User: An exposed leucine sits at the end of a target helix, close to a loop carrying two arginines. That site belongs to a helix-hairpin-helix domain-containing protein from an Acidobacteriota bacterium, and the sequence may cover just one domain.

The target: MLGCSEQKEAQQVLPTQNQVQVAENSININTASAAEFEKLPNIGAKTAQNIVEYREKYGKFRKPEHLLLVRRISDKRFREIRSLIKVE

The starting minibinder, 93 residues long: LSARLLRRILAYARRHPRLFRLILYEAYEIALDEDYYEDDDEFEFNANEIKNDDDKEFYIFRMVVHQIRRLARRLPRREFRRIMRFGDRLAAQ

Co-folded model of the target and the binder:
């Protein structure tokens, strides 16, 4: 029987049904901290805080695309990070 | 705002009424934000990159967000609030 860590690794390498190819180490926008968001390209502390505050105000994102609704996340920034984020 | 584009926005709103309402309300809040720190709101659309229905739906979502944000900044606030009330009715169905 595969252990928990091994099972997660197997799930990460298996083909997914996602229509967007997402990086192996993508960030879950519903659980990530502001510090984790700051690791994304062109995402600074203020934008990272806006994501966390939006999530706290409106609840969890249902789709990664809803990140576009956050202040300071323009269409350009979203396009740059789309493959680096996920929703679980 | 062309008639063709408007029809696409309205079709999207009917498919996703609660999301459309949220788009309206967030666009209104952004339009009221006096803190200017946005770099560039460049929007790109290339039909040749649409390979499946998910790609199409995503591009439509991006287009709707972009156009509604522009509308929120360009219309008198009273007029945009009328659109928000329409969004309220649509989401209540």
């Amino acid at each position: 029987m595969l252990g928990c860590s091994e099972q997660k690794e197997a799930q990460q390498v298996l083909p997914t049904q996602n229509q967007v190819q997402v990086a192996e180490n993508s960030i879950n926008i519903n659980t990530a901290s502001a510090a984790e968001f700051e690791k994304l390209p062109n995402i600074g502390a203020k934008t990272a805080q806006n994501i966390v505050e939006y999530r706290e105000k409106y609840g969890k994102f249902r789709k990664p695309e809803h990140l576009l609704l956050v202040r300071r996340i323009s269409d350009k920034r979203f396009r740059e990070i789309r493959s680096l984020i996920k929703v679980e | 705002l062309s008639a063709r584009l408007l029809r696409r926005i309205l079709a999207y709103a009917r498919r996703h009424p609660r999301l459309f309402r949220l788009i309206l309300y967030e666009a209104y809040e952004i339009a009221l934000d006096e803190d200017y720190y946005e770099d560039d709101d460049e929007f790109e659309f290339n039909a040749n990159e649409i390979k499946n229905d998910d790609d199409k739906e995503f591009y439509i979502f991006r287009m709707v967000v972009h156009q509604i944000r522009r509308l929120a900044r360009r219309l008198p606030r009273r007029e945009f609030r009328r659109i928000m009330r329409f969004g309220d009715r649509l989401a209540a169905q």

How do they fit together?

Model: The structures are models, and every effect on binding is an estimate that no experiment has tested. That leucine is the target's Leu69, and the binder's second helix rests against it and the target's Tyr54 and Tyr58. The binder's third helix covers the target's Glu65, His66, Leu68 and Phe78, while an acidic binder loop runs past positively charged target residues, including Lys46 and Arg79.

User: What does changing the binder's phenylalanine 61 to asparagine do?

Model: It is predicted to weaken binding greatly. From the third helix, Phe61 lies against the target's Glu65, His66 and Leu68. With asparagine, no reliable binding arrangement emerges, probably because a small polar amide cannot replace the ring's broad nonpolar face. The starting design remains the current lead.

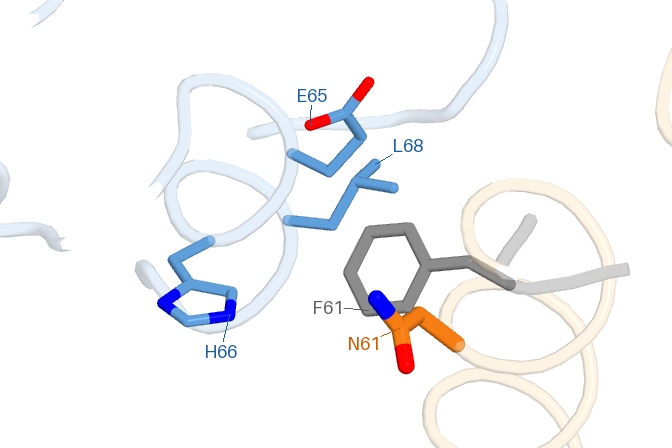
Phenylalanine 61 to asparagine near the target's Glu65, His66 and Leu68, with the old side chain gray, the new one orange and target residues blue. The close-ups each come from a single predicted structure, whose polar contacts are dashed; the text follows the consensus of the predictions, so the two can differ.

User: And arginine 69 to threonine, on the same helix?

Model: This candidate is far inferior by the score. The binder's Arg69 hydrogen-bonds to the backbone of the target's Leu68 and Ile73. Threonine is presumably too short to reach those atoms, and the model cannot place the binder with confidence.

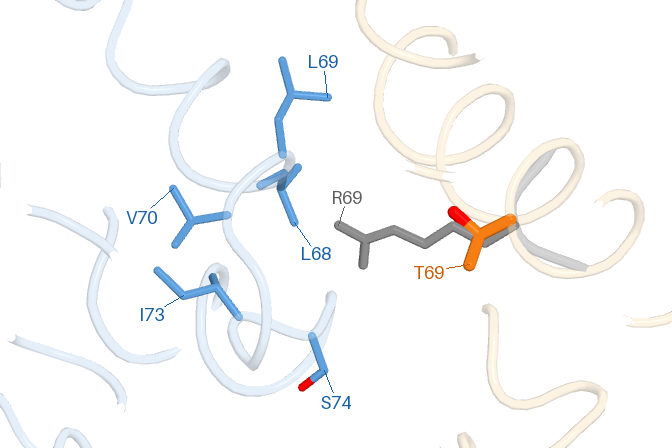
Arginine 69 to threonine, overlaid on the earlier pose beside the target's Leu68 and Ile73.

User: How does phenylalanine 58 to leucine fare?

Model: It is superior by the score and becomes the current lead. The binder's Phe58, also in the third helix, contacts the target's Glu65 and Phe78; leucine meets Lys63 and Glu65 instead. The binder shifts, its Leu19 replacing its Leu22 against the target's Leu69, and its Arg62 reaching the target's Glu65. The gain may come from this reseating more than from leucine's own contacts.

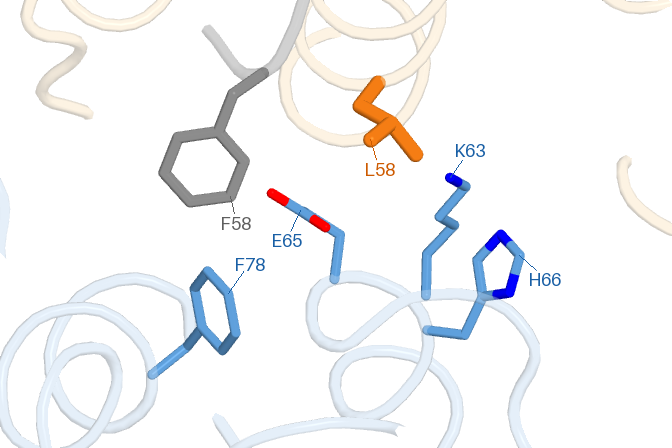
Phenylalanine 58 to leucine, with the target's Lys63, Glu65 and Phe78.

User: What about glutamate 44 to aspartate, in the binder's loop?

Model: Weaker binding is predicted, so the edit is dropped. Glu44 rests on the target's Arg79 and forms a salt bridge with it. Aspartate, one carbon shorter, still touches that arginine but loses the bridge. Shorter reach could matter, though this comparison cannot show that the charge pair itself is needed.

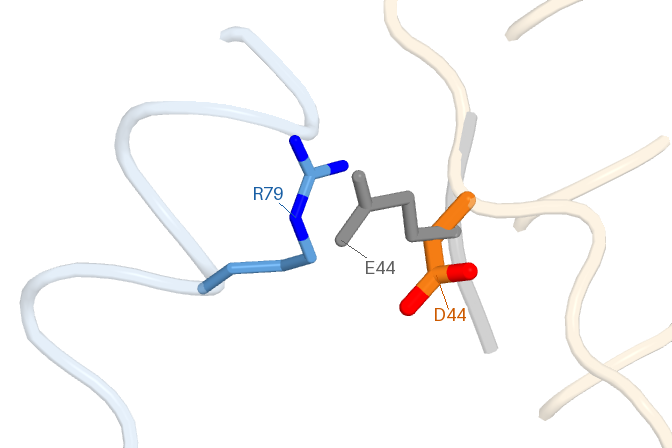
Glutamate 44 to aspartate beside the target's Arg79.

User: Suppose glutamate 42 goes to arginine.

Model: That is inferior to the current lead by the score. In the loop, Glu42 has a salt bridge to the target's Lys76 and a backbone hydrogen bond with its Arg79. Arginine loses both and only grazes Arg79. The binder's Asp40 picks up contacts with those two target residues, while its Glu38 leaves the target's Ser74, so the effect spreads along the loop.

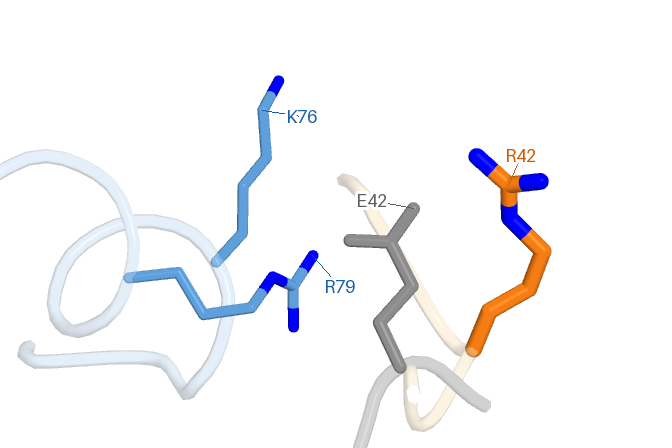
Glutamate 42 to arginine near the target's Lys76 and Arg79.

User: And glutamate 42 to lysine?

Model: By the score it is level with the current lead, which stays. Lysine gives up the same bonds and just brushes the target's Asp75, while the binder's Leu22 regains the target's Leu69. Charge reversal alone therefore seems not to explain the arginine result; arginine's bulk or the rearranged loop contacts may.

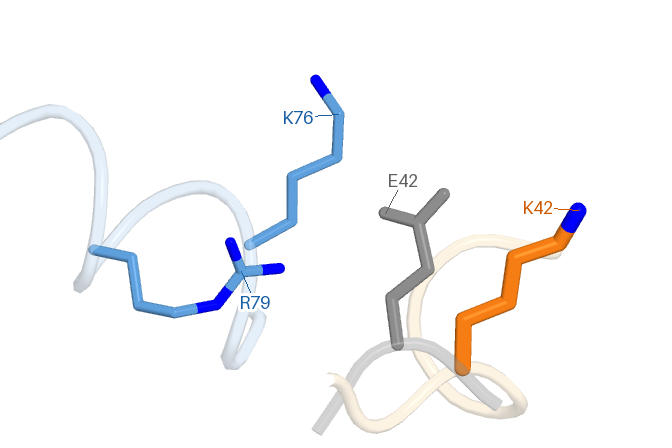
Glutamate 42 to lysine near the target's Lys76 and Arg79.

User: What happens with phenylalanine 61 to serine?

Model: Predicted binding weakens sharply. In the current lead, the ring touches the target's Leu69 as well as Glu65, His66 and Leu68. Serine gives no dependable pose and, like asparagine, probably leaves too much of that patch uncovered.

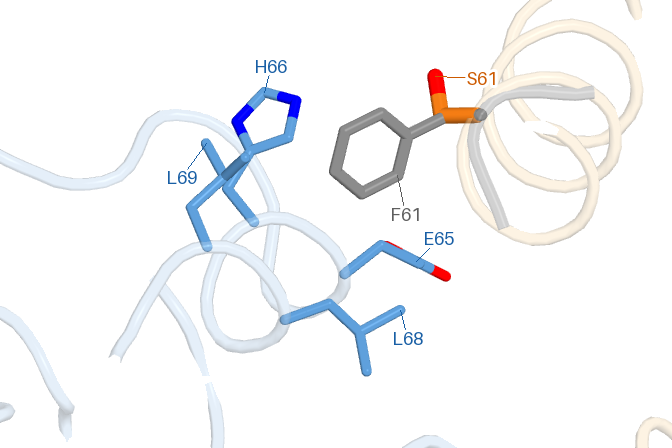
Phenylalanine 61 to serine, overlaid on the earlier pose with the target's Glu65, His66, Leu68 and Leu69.

User: How about glutamate 44 to lysine?

Model: Predicted binding is essentially unchanged, and the edit is not kept. Lysine loses the salt bridge to the target's Arg79 but still lies against it. Since lysine is tolerated and aspartate is not, side-chain length may count for more here than charge.

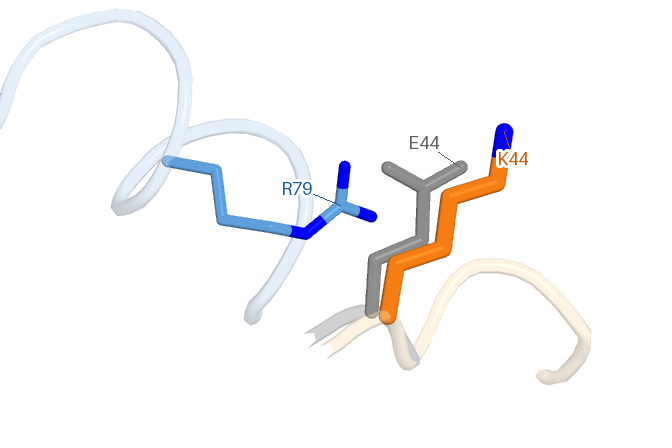
Glutamate 44 to lysine beside the target's Arg79.

User: What does glutamate 49 to methionine do?

Model: It is expected to weaken binding, so Glu49 stays. Neither residue holds a lasting contact with the target from this loop position, and the contacts leave the decline unexplained.

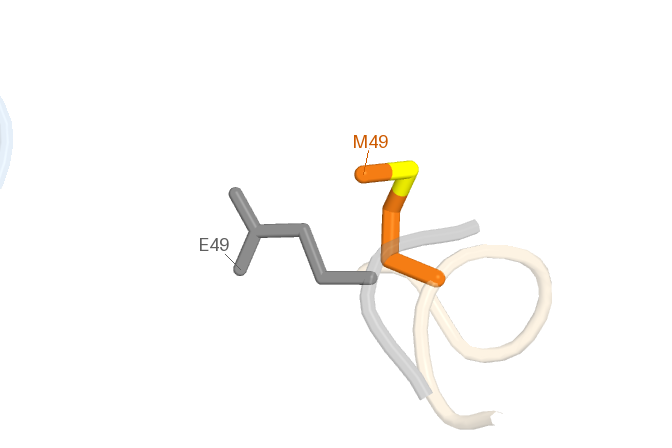
Glutamate 49 to methionine, with no target residue close enough to draw.

User: And phenylalanine 61 to histidine?

Model: The score makes that candidate far inferior. The binder moves, and histidine meets the target's Leu14 and Glu65, abandoning His66, Leu68 and Leu69. New contacts form, including a salt bridge from the binder's Asp35 to the target's Arg72, but evidently do not compensate. A smaller, more polar ring seems a poor substitute on this leucine-lined patch.

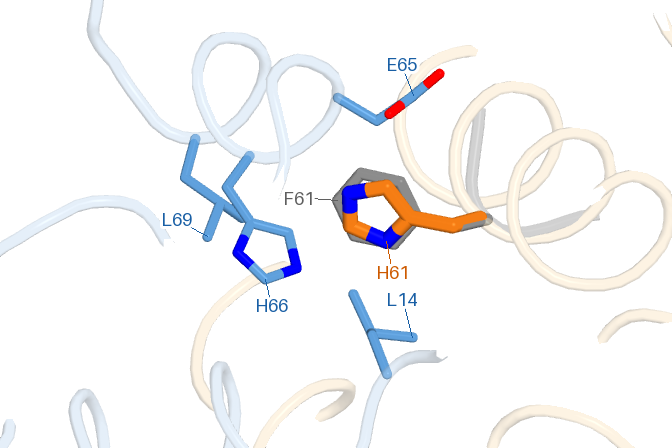
Phenylalanine 61 to histidine, with the target's Leu14, Glu65, His66 and Leu69.

User: What about tyrosine 36 to leucine?

Model: A large loss of binding strength is predicted, and Tyr36 is retained. This loop residue lies against the target's Arg72. Leucine touches both Arg71 and Arg72, but the binder's Asp33 loses its salt bridge to Arg72 and its Glu38 leaves the target's Ser74. Aromatic rings pair well with arginine, so the tyrosine may help hold this stretch of loop in place.

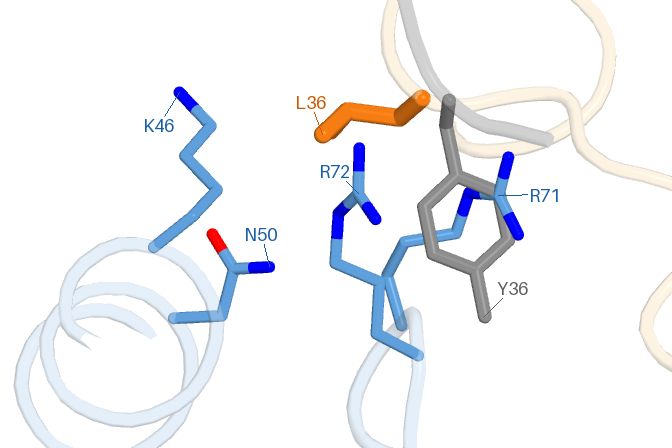
Tyrosine 36 to leucine near the target's Arg71 and Arg72.

User: How does arginine 69 to phenylalanine compare?

Model: It is much inferior by the score, with no trustworthy placement on the target. Phenylalanine is large but cannot donate arginine's hydrogen bonds to the backbone of the target's Leu68 and Ile73. Together with threonine, this suggests the position needs both reach and hydrogen-bond donors.

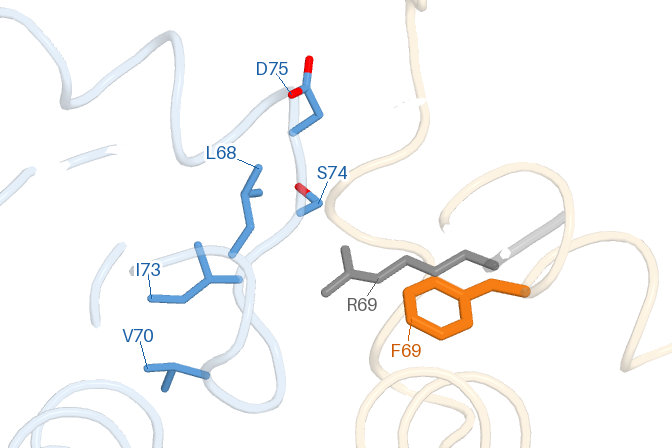
Arginine 69 to phenylalanine, overlaid on the earlier pose beside the target's Leu68 and Ile73.

User: What about glutamate 26 to arginine, in the second helix?

Model: This edit is predicted to strengthen binding greatly and joins Leu58 in the current lead. Before it, the binder's Glu26 touches only the target's Leu69. Arginine keeps that contact, lies against the target's Tyr54 and Tyr58, and hydrogen-bonds to Tyr58 and the Leu69 backbone. Its flat, charged tip likely suits both the rings and a backbone carbonyl.

The pose also shifts. The binder's Leu22 replaces its Leu19 on the target's Leu69, its Asp33 moves from the target's Arg72 to Arg71, and its Asp35 pairs with the target's Lys46.

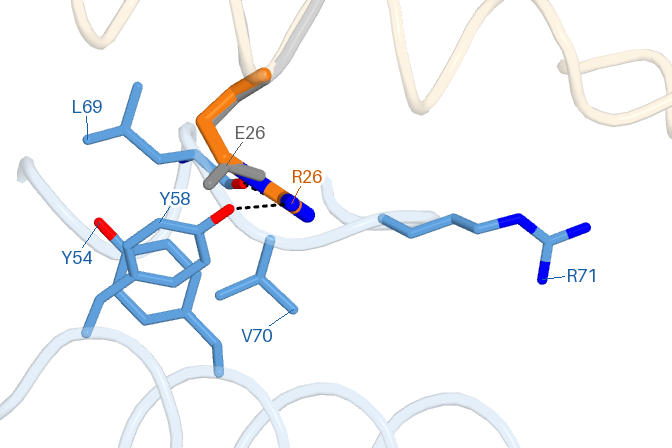
Glutamate 26 to arginine, with the target's Tyr54, Tyr58 and Leu69.

User: And aspartate 53 to valine?

Model: Binding is predicted to be far weaker, and the edit is discarded. The binder's Asp53 has no consistent target contact, yet valine leaves the model without a convincing pose. The contacts cannot explain that. Aspartate often stabilizes the start of a helix and valine does so poorly, so the binder's third helix may be disturbed.

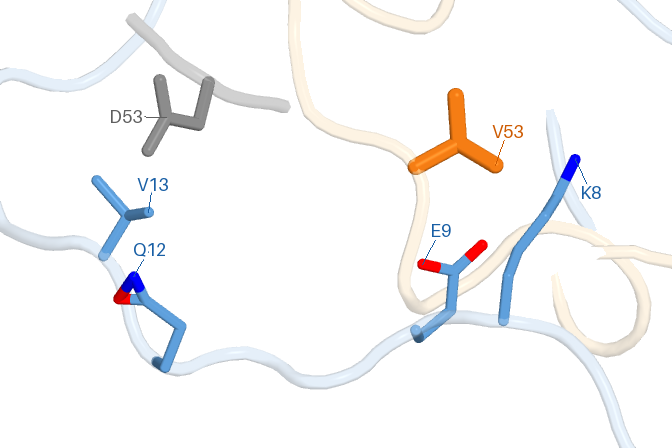
Aspartate 53 to valine, overlaid on the earlier pose with the target's Lys8, Glu9, Gln12 and Val13.

User: What does tyrosine 37 to serine change?

Model: The score hardly distinguishes it from the current lead, which keeps Tyr37. That loop residue only skims the target's Arg72, and serine makes no persistent contact, so there appears to be little to lose in this pose.

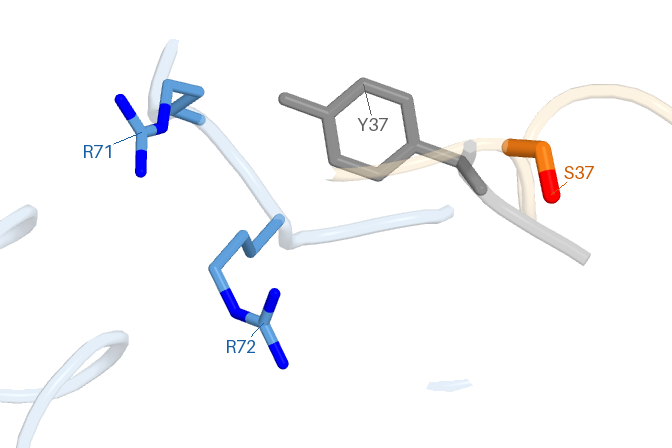
Tyrosine 37 to serine near the target's Arg71 and Arg72.

User: How does leucine 58 to glutamate fare?

Model: It is superior by the score and takes over as the current lead. The binder's Leu58 touches the target's Lys63 and Glu65. Glutamate contacts Glu65, Phe78 and Arg82, forming a salt bridge with Arg82 that plausibly outweighs repulsion from Glu65. The binder's Leu19 also reaches the target's His66, and its Arg62 moves from the target's Glu65 to Arg79.

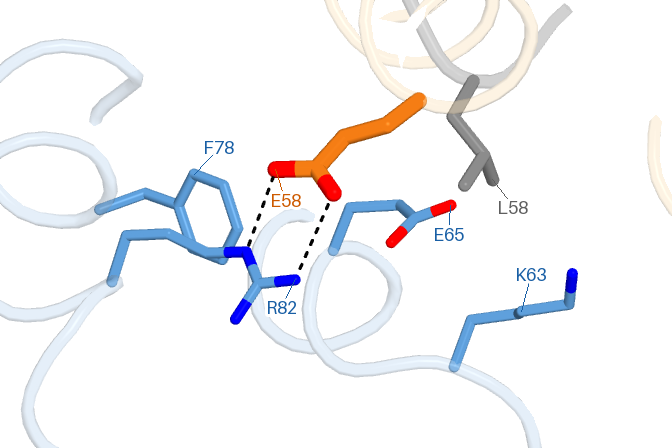
Leucine 58 to glutamate, with the target's Lys63, Glu65, Phe78 and Arg82.

User: Which design comes out best overall?

Model: This one does: LSARLLRRILAYARRHPRLFRLILYRAYEIALDEDYYEDDDEFEFNANEIKNDDDKEEYIFRMVVHQIRRLARRLPRREFRRIMRFGDRLAAQ

It differs from the start by glutamate 26 to arginine and phenylalanine 58 to glutamate, reached by way of leucine. It is far superior to the start by the score, and its interface is modeled with confidence.

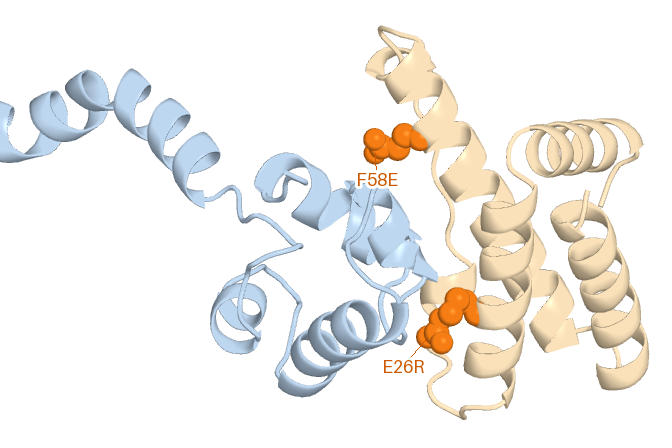
The final complex, with the target pale blue, the binder pale orange and the side chains that differ from the start as orange spheres.

User: So what does this target want from a binder?

Model: The predictions favor three anchors around the target's Leu68 and Leu69. The binder's Phe61 supplies a large nonpolar ring over those leucines, Glu65 and His66. Its Arg69 reaches the backbone of the target's Leu68 and Ile73, and its Arg26 joins the target's tyrosines to the Leu69 backbone. At binder position 58, they favor glutamate, within reach of the target's Arg82.

In the binder's loop, they favor keeping the aromatic Tyr36 and a long side chain at 44, while position 37 tolerates serine. Opposite charges are not always needed, since lysine is tolerated at 42 and 44, although arginine at 42 fares worse.

The predictions disfavor smaller polar residues at binder position 61, and replacements at 69 that lack arginine's reach or hydrogen-bond donors. They also disfavor the nonpolar substitutions tried at the binder's Glu49 and Asp53, even though neither residue steadily touches the target.